Target, a minor capsid protein: MIVEFLVCKVAQHLDSKRLEDIVKQKIESVQPYLDSMVLQDSNYFCPLKDSHLQKSSITNTKIGSGLLIWQTPYARAQYYGEKFDHSKQRNPNACAKWFEAAKARWHSKWVRFVNEMLKNS

Starting binder, a nanobody (VHH): QVQLAESGGGLVQAGGSLRLSCAASGRTSSNNMMGWFRQAPGKERDFVAGIIWSTGATYYADSVKGRFTITRDNYKNTLYLQMDSLKPEDTAVYYCKGVDYYQGSDEVNIVWGQGTLVTVSS

Here is the predicted structure of the unmutated complex.
């Protein structure tokens, strides 16, 4: 299961007439922090059965890439399967589409964080 | 609140090595994200290296890959930057940055250290 969330899509104050390398360096300096935050927020809603699903996201996600990866045999089935057991006993917040659930709750926090990081870098 | 203190800066000849330290004190969470930034005179502050404290995942700016190594010491709550094969263009004030955050929080705290000067002479 792969999702993408990029600094450049939510940045509000990048100088579009600046040198391309400077803009790229600013994005690269923030993307790792954004990936880690979005991953942790997504895992708030990710099923916690025997923890393999959540742990696979830590192991397989390349910090800095903007790609979050949950890689188990049933990752896609649990993500899209509303009828699957999401093991709410261990994580009462667990649901299908846990990235979308995190985005619905914390998208404004992610946008604010990105722009604070870009302003101060 | 987390407080950050850098040390280990100084003057070194090109090709030499230095190790920077960043001691973190105060309230911390297990989900800290930390990193090193640098600012050369007349330039913007640039990313150097970062680490996700809980997992140990590391990442580097292209300009320092293979020469710099970021590490941590959980016992001392200290972040290190080992800088090898130093070049004059590495001359800058080096800053430690921390991002203090926990799962499920609506808040994020960003903290900077005071900086430590590294000068690389030809």
């Amino acid at each position: 299961m792969i999702v993408e969330f990029l600094v450049c899509k939510v940045a509000q104050h990048l100088d579009s007439k600046r040198l391309e390398d400077i803009v790229k360096q600013k994005i690269e300096s923030v993307q790792p922090y954004l990936d880690s935050m979005v991953l942790q927020d997504s895992n708030y809603f990710c099923p916690l059965k025997d923890s393999h699903l959540q742990k696979s996201s830590i192991t397989n996600t390349k910090i800095g890439s903007g790609l979050l990866i949950w890689q188990t045999p049933y990752a896609r089935a649990q993500y899209y399967g509303e009828k699957f057991d999401h093991s709410k006993q261990r994580n009462p917040n667990a649901c299908a589409k846990w990235f979308e659930a995190a985005k619905a709750r914390w998208h404004s926090k992610w946008v604010r964080f990105v722009n604070e990081m870009l302003k101060n870098s | 609140q987390v407080q950050l203190a850098e040390s280990g800066g100084g003057l070194v000849q090109a090709g030499g090595s230095l190790r920077l330290s960043c001691a973190a004190s105060g309230r911390t969470s297990s989900n800290n994200m930390m990193g090193w930034f640098r600012q050369a005179p007349g330039k913007e502050r640039d990313f150097v290296a970062g680490i996700i404290w809980s997992t140990g995942a590391t990442y580097y700016a292209d300009s320092v890959k293979g020469r710099f190594t970021i590490t941590r010491d959980n016992y001392k709550n200290t972040l290190y930057l080992q800088m090898d094969s130093l070049k004059p263009e590495d001359t800058a004030v080096y800053y430690c940055k921390g991002v203090d955050y926990y799962q499920g929080s609506d808040e994020v705290n960003i903290v900077w250290g005071q900086g430590t000067l590294v000068t690389v002479s030809s």

The site is mostly helical. Target residues S29, P32, Y33, S36, M37, Q40 and D41 form a stretch of mixed polar and nonpolar character, joined by target I58 and I63. A second helical stretch supplies target W106, K109 and the hydrophobic F113 and M117. The nanobody meets this surface with its three binding loops (CDR1 to CDR3) and part of its framework.

All structures and effects on binding described here come from computation, not measurement. Each variant is built on, and compared with, the best design so far, called the reference. Numbering is sequential along each chain and follows no antibody scheme. Residues belong to the binder unless labelled as the target's.

## Variant 1: Y101R

Y101R, in CDR3, is expected to hurt binding. The tyrosine rests against target M37 and Q40 and hydrogen-bonds to target D41. Arginine could in principle pair with that aspartate, but the variant cannot be placed reliably on the target. In this background, the positive charge apparently does not make up for the lost ring. The starting design remains the reference.

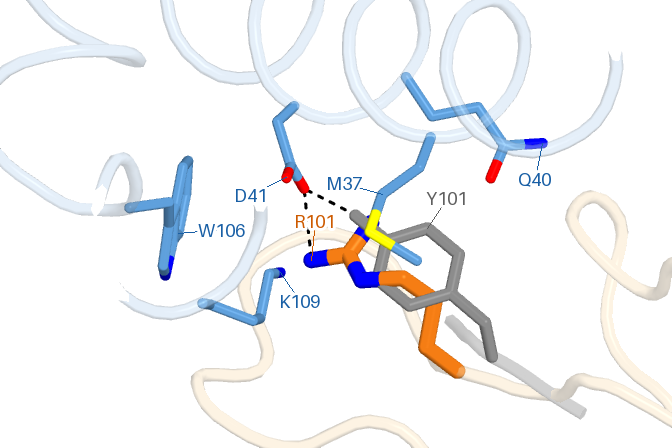
Y101R near target M37, Q40 and D41, with the old side chain gray, the new one orange and target residues blue. In every panel, a dashed line is a polar contact in that particular model; the text goes by what most predictions agree on, which may be fewer bonds.

## Variant 2: V99D+S105P

The CDR3 pair V99D+S105P is predicted to be very harmful. V99 lies against target Y33 and F113, and the backbone of S105 hydrogen-bonds to target K109. No dependable complex emerges for the variant. A charge among aromatic rings could be costly, as could proline's restriction of the backbone, but this comparison cannot separate the two.

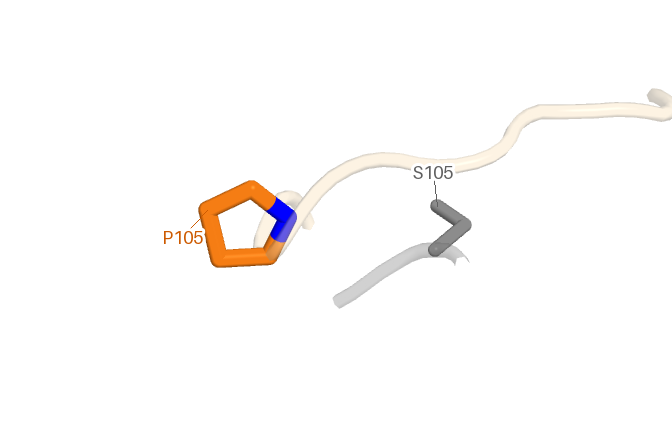
S105P, with the variant superimposed on the reference pose.

## Variant 3: Q103E

Q103E is predicted to be harmless but brings no gain, and it is not kept. In CDR3, the glutamine hydrogen-bonds to the backbone of target Q40 and leans on target Y44, whereas glutamate only grazes that tyrosine. The original contacts therefore seem to contribute little.

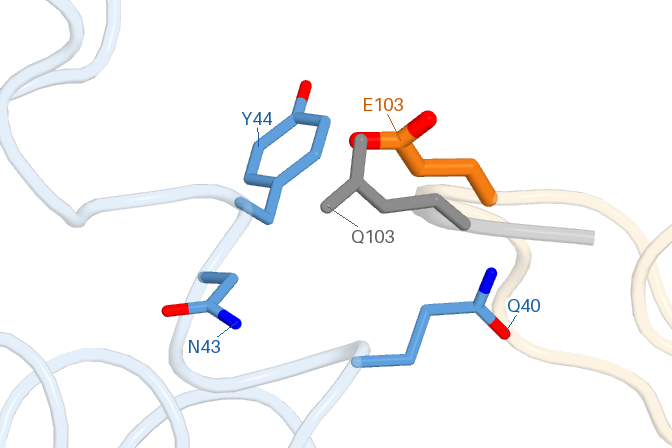
Q103E beside target Q40, N43 and Y44.

## Variant 4: Q103L+I110R

Q103L+I110R, both in CDR3, underperforms severely in silico and yields no credible binding geometry. Leucine cannot form the glutamine's hydrogen bond to target Q40, and arginine introduces a charge where I110 meets target F113 and M117. Since position 103 tolerates glutamate, I110R is the likelier cause, although neither replacement is tested alone.

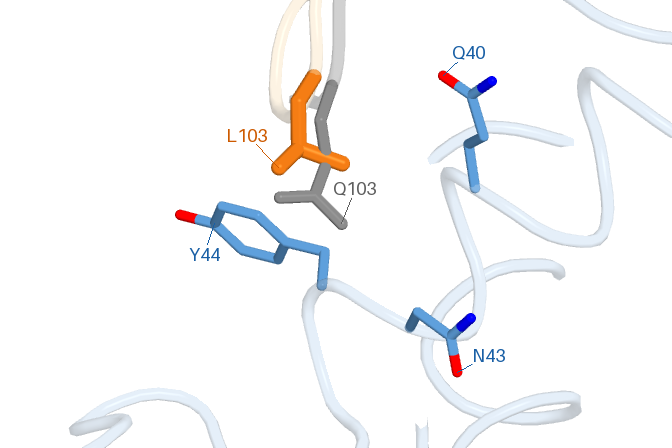
Q103L beside target Q40, N43 and Y44.

## Variant 5: I52G

I52G, in CDR2, performs about as well as the reference in silico and is not adopted. Isoleucine touches target S36, while glycine makes no lasting contact. N31 loses its hydrogen bond to target Q40, but framework E44 gains a salt bridge to target R18, and V108 reaches target K109. These shifts may roughly cancel.

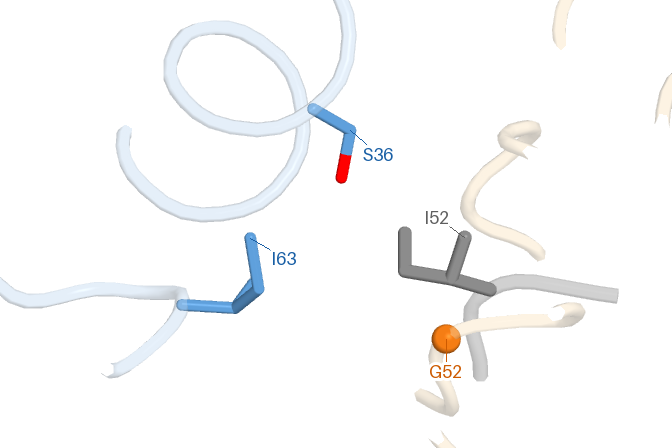
I52G near target S36 and I63.

## Variant 6: I52Y

I52Y outperforms the reference in silico. The side chain trades contact with target S36 for packing against target I63. Nearby, M33 reaches target P32, while Y59 leaves that proline and hydrogen-bonds to the backbone of target I63. N31 and V108 change as they do with glycine, so those shifts are unlikely to explain the gain. A broad aromatic ring plausibly fits this partly nonpolar surface better. I52Y is carried forward.

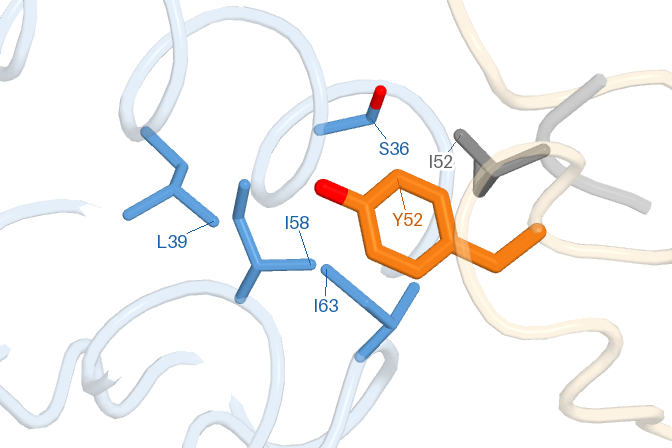
I52Y among target S36, L39, I58 and I63.

## Variant 7: T55G+G104S

T55G+G104S is expected to hurt binding greatly, and the variant has no reliable placement. In the reference, T55 in CDR2 only brushes target I58, and G104 in CDR3 has similarly faint contact around target Y44 and W106. These contacts do not explain the loss. Altered loop shape might, because glycine permits backbone angles that other residues disfavor.

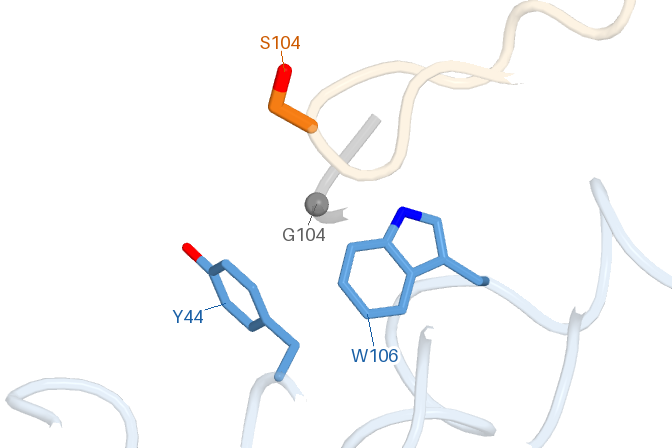
G104S near target Y44 and W106.

## Variant 8: M33H

M33H, in CDR1, is predicted to be helpful. Methionine contacts target P32, Y33 and I63. Histidine keeps the first two and both touches and hydrogen-bonds to target S36, which Y52 and Y101 now engage as well. Y59 gives up its bond to the target backbone and returns to target P32, and I110 leaves target F113. A ring with polar nitrogens seems well suited to a spot where a hydroxyl adjoins nonpolar surface. The reference becomes M33H+I52Y.

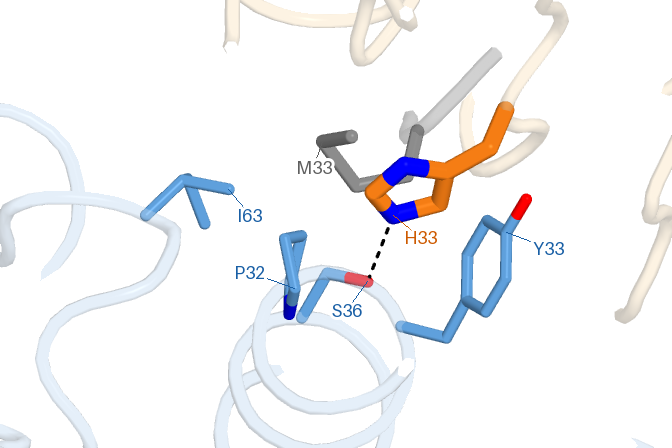
M33H with target P32, Y33, S36 and I63.

## Variant 9: A57M

The CDR2 replacement A57M underperforms in silico. Alanine scarcely reaches target I63, whereas methionine lies against target K62 and I63. N31 also regains its bond to target Q40, and I110 its contact with target F113. The added contacts leave the poorer result unexplained, and alanine stays.

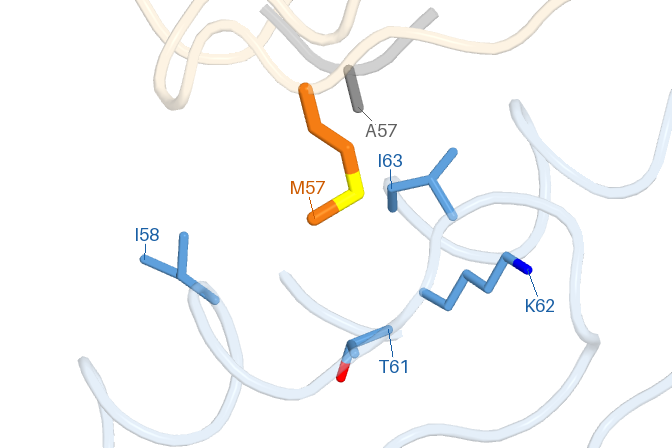
A57M beside target I58, T61, K62 and I63.

## Variant 10: Y59L

Y59L, also in CDR2, is predicted to be strongly harmful. Tyrosine spans target P32 and I63, but leucine reaches only the proline. Y52 shifts from target S36 toward target P32 and Y33, H33 loses target P32, and Y101 loses its hydrogen bond to target S36. The larger ring at 59 probably both covers the nonpolar patch and keeps its neighbors in register.

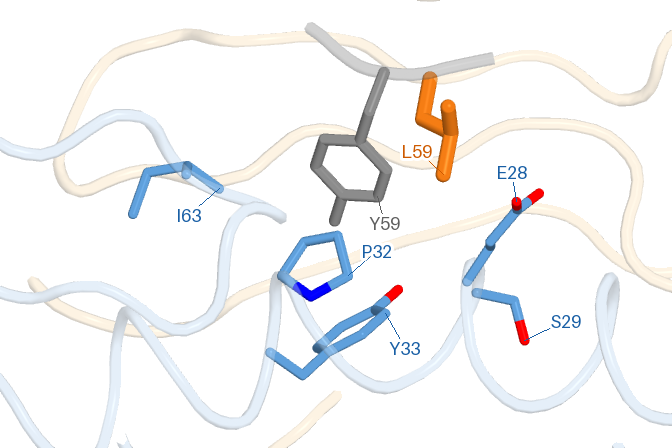
Y59L near target S29, P32, Y33 and I63.

## Variant 11: Y52R

Y52R is expected to hurt binding substantially. In the reference, Y52 sits against target S36 and I63 and hydrogen-bonds to target Q40. Arginine offers only a hydrogen bond to target S36. H33 also loses target P32, and Y101 its bond to target S36. New CDR3 contacts with target W106 and F113 do not compensate, suggesting that a flexible, charged chain is a poor substitute for the ring.

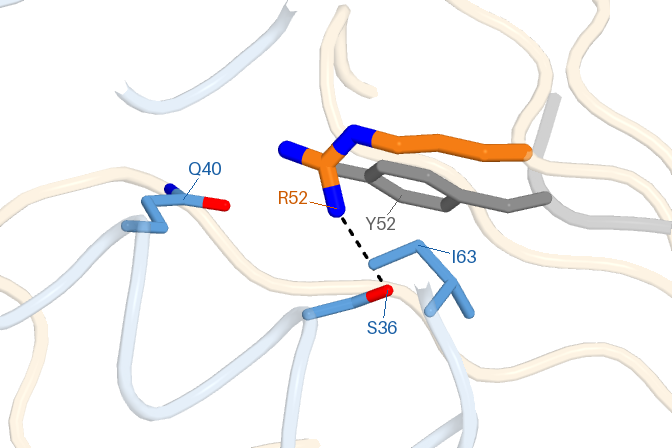
Y52R with target S36, Q40 and I63.

## Variant 12: S105T

S105T is predicted to be neutral, and serine is retained. The hydrogen bond to target K109 comes from the binder's backbone and survives the added methyl group, which may explain the tolerance. D106 loses its hydrogen bond to target W106 at no evident cost.

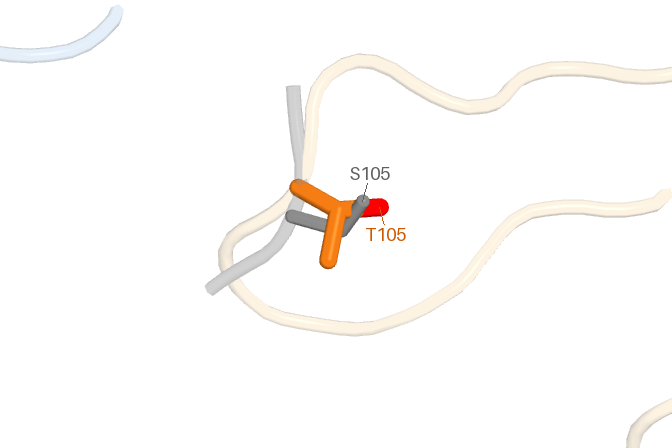
S105T, with no target residue near enough to be drawn.

## Variant 13: Y52D

Y52D underperforms by a wide margin in silico. Like arginine, aspartate hydrogen-bonds to target S36 but forfeits the tyrosine's packing and its bond to target Q40, and the same CDR3 contacts appear. Since opposite charges fare alike, the likely problem is exchanging a ring for a charged group that is costly to remove from water.

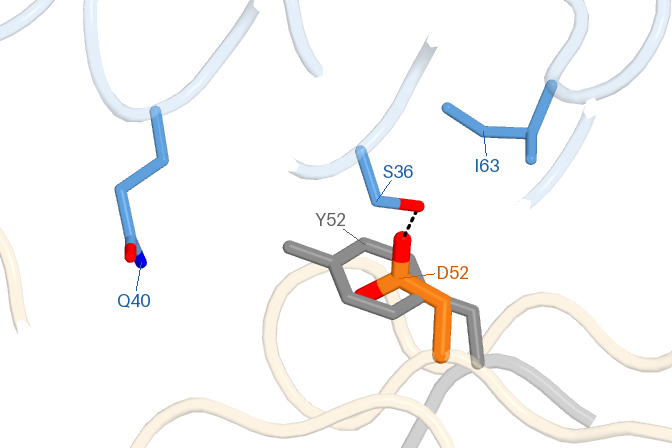
Y52D with target S36, Q40 and I63.

## Variant 14: S105P

On its own, S105P is predicted to be very harmful, and no trustworthy complex is obtained. Serine and threonine both support the backbone hydrogen bond to target K109. Proline restricts the backbone and lacks an amide hydrogen, so it probably distorts this part of CDR3. It could thus account for variant 2, leaving the effect of V99D unknown.

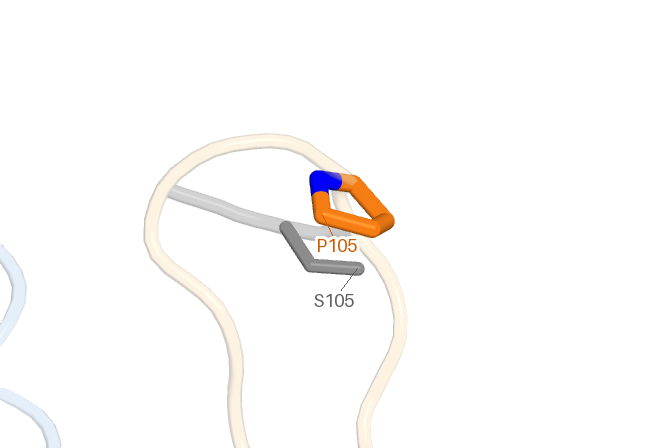
S105P, with no target residue near enough to be drawn.

## Variant 15: Y52H+Y101R

Y52H+Y101R is expected to help binding. H52 keeps a ring against target S36 but gives up target I63 and Q40. Y101 touches target M37 and Q40 and hydrogen-bonds to target S36 and the backbone of target M37. R101 instead lies along target M37 and F113 and forms a salt bridge with target D41. In CDR1, S30 and N31 gain hydrogen bonds to target Q40 and S36, respectively. Lost are the packing of H33 on target S36 and of V99 on target F113, and the bond from Q103 to target Q40.

Y101R alone underperforms in the starting design, so its effect appears to depend on context. Histidine at 52, 33 or both may let the arginine settle, but neither new replacement can be credited separately. Both enter the reference.

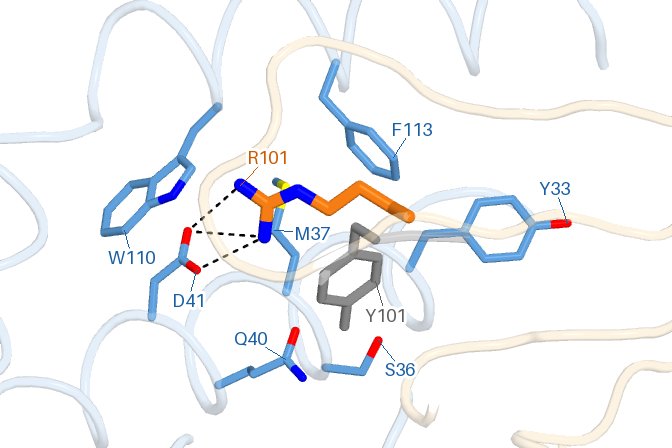
Y101R among target S36, M37, Q40, D41 and F113.

## Variant 16: K97R

K97R, at the base of CDR3, underperforms sharply in silico. Lysine hydrogen-bonds to the backbone of target N120, while the arginine variant has no well-defined position on the target. Charge is conserved, so the bulk or bonding geometry of the guanidinium group is the probable difficulty.

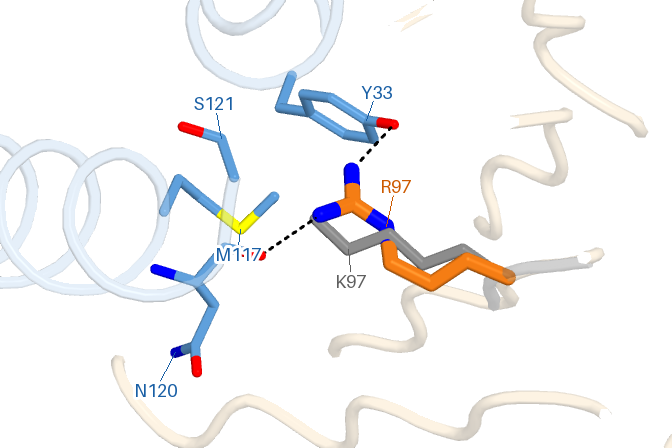
K97R near target Y33, M117, N120 and S121.

## Variant 17: N31Y

N31Y, in CDR1, is predicted to be highly harmful. Asparagine fits against target S36 and hydrogen-bonds to it. The variant gives no reliable structure to inspect, but tyrosine may break that bond and crowd a spot already shared with H33 and H52. Asparagine stays.

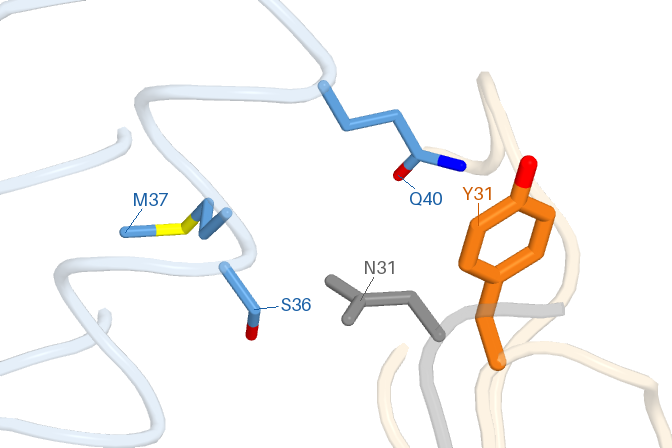
N31Y superimposed on the reference pose, with target S36, M37 and Q40.

## Final design and target preferences

The best design overall is M33H+I52H+Y101R: QVQLAESGGGLVQAGGSLRLSCAASGRTSSNNHMGWFRQAPGKERDFVAGIHWSTGATYYADSVKGRFTITRDNYKNTLYLQMDSLKPEDTAVYYCKGVDRYQGSDEVNIVWGQGTLVTVSS

It far outperforms the starting nanobody in silico, although confidence in its modelled interface is only moderate.

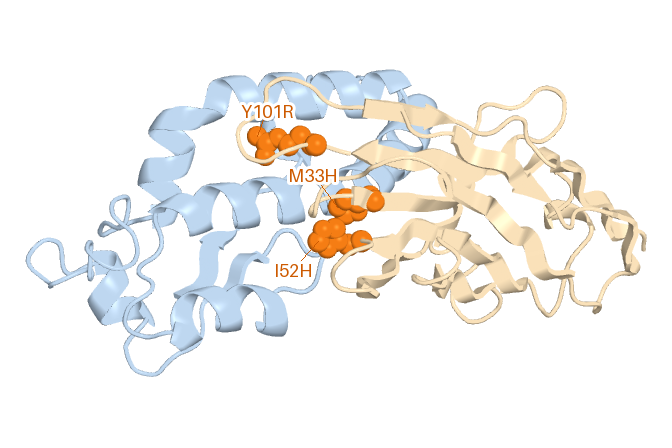
The final complex, with the target pale blue, the binder pale orange and side chains that differ from the start as orange spheres.

The predictions favor compact polar side chains around target S36: asparagine at 31, histidine at 33 and an aromatic ring at 52. They favor tyrosine at 59 across target P32 and I63, and lysine at 97 by the backbone of target N120. Arginine at 101, paired with target D41, is favored alongside H33 and H52, though not in the starting background. Nonpolar V99, V108 and I110 cover target Y33, F113 and M117. Keeping them nonpolar is consistent with the results, although no single replacement tests this. Glutamate at 103 and threonine at 105 are tolerated where tried.

The predictions disfavor arginine or aspartate at 52, proline at 105, leucine at 59, and the larger side chains tried at 31, 57 and 97. They also argue for caution in adding or removing loop glycines, even where direct contact with the target is slight.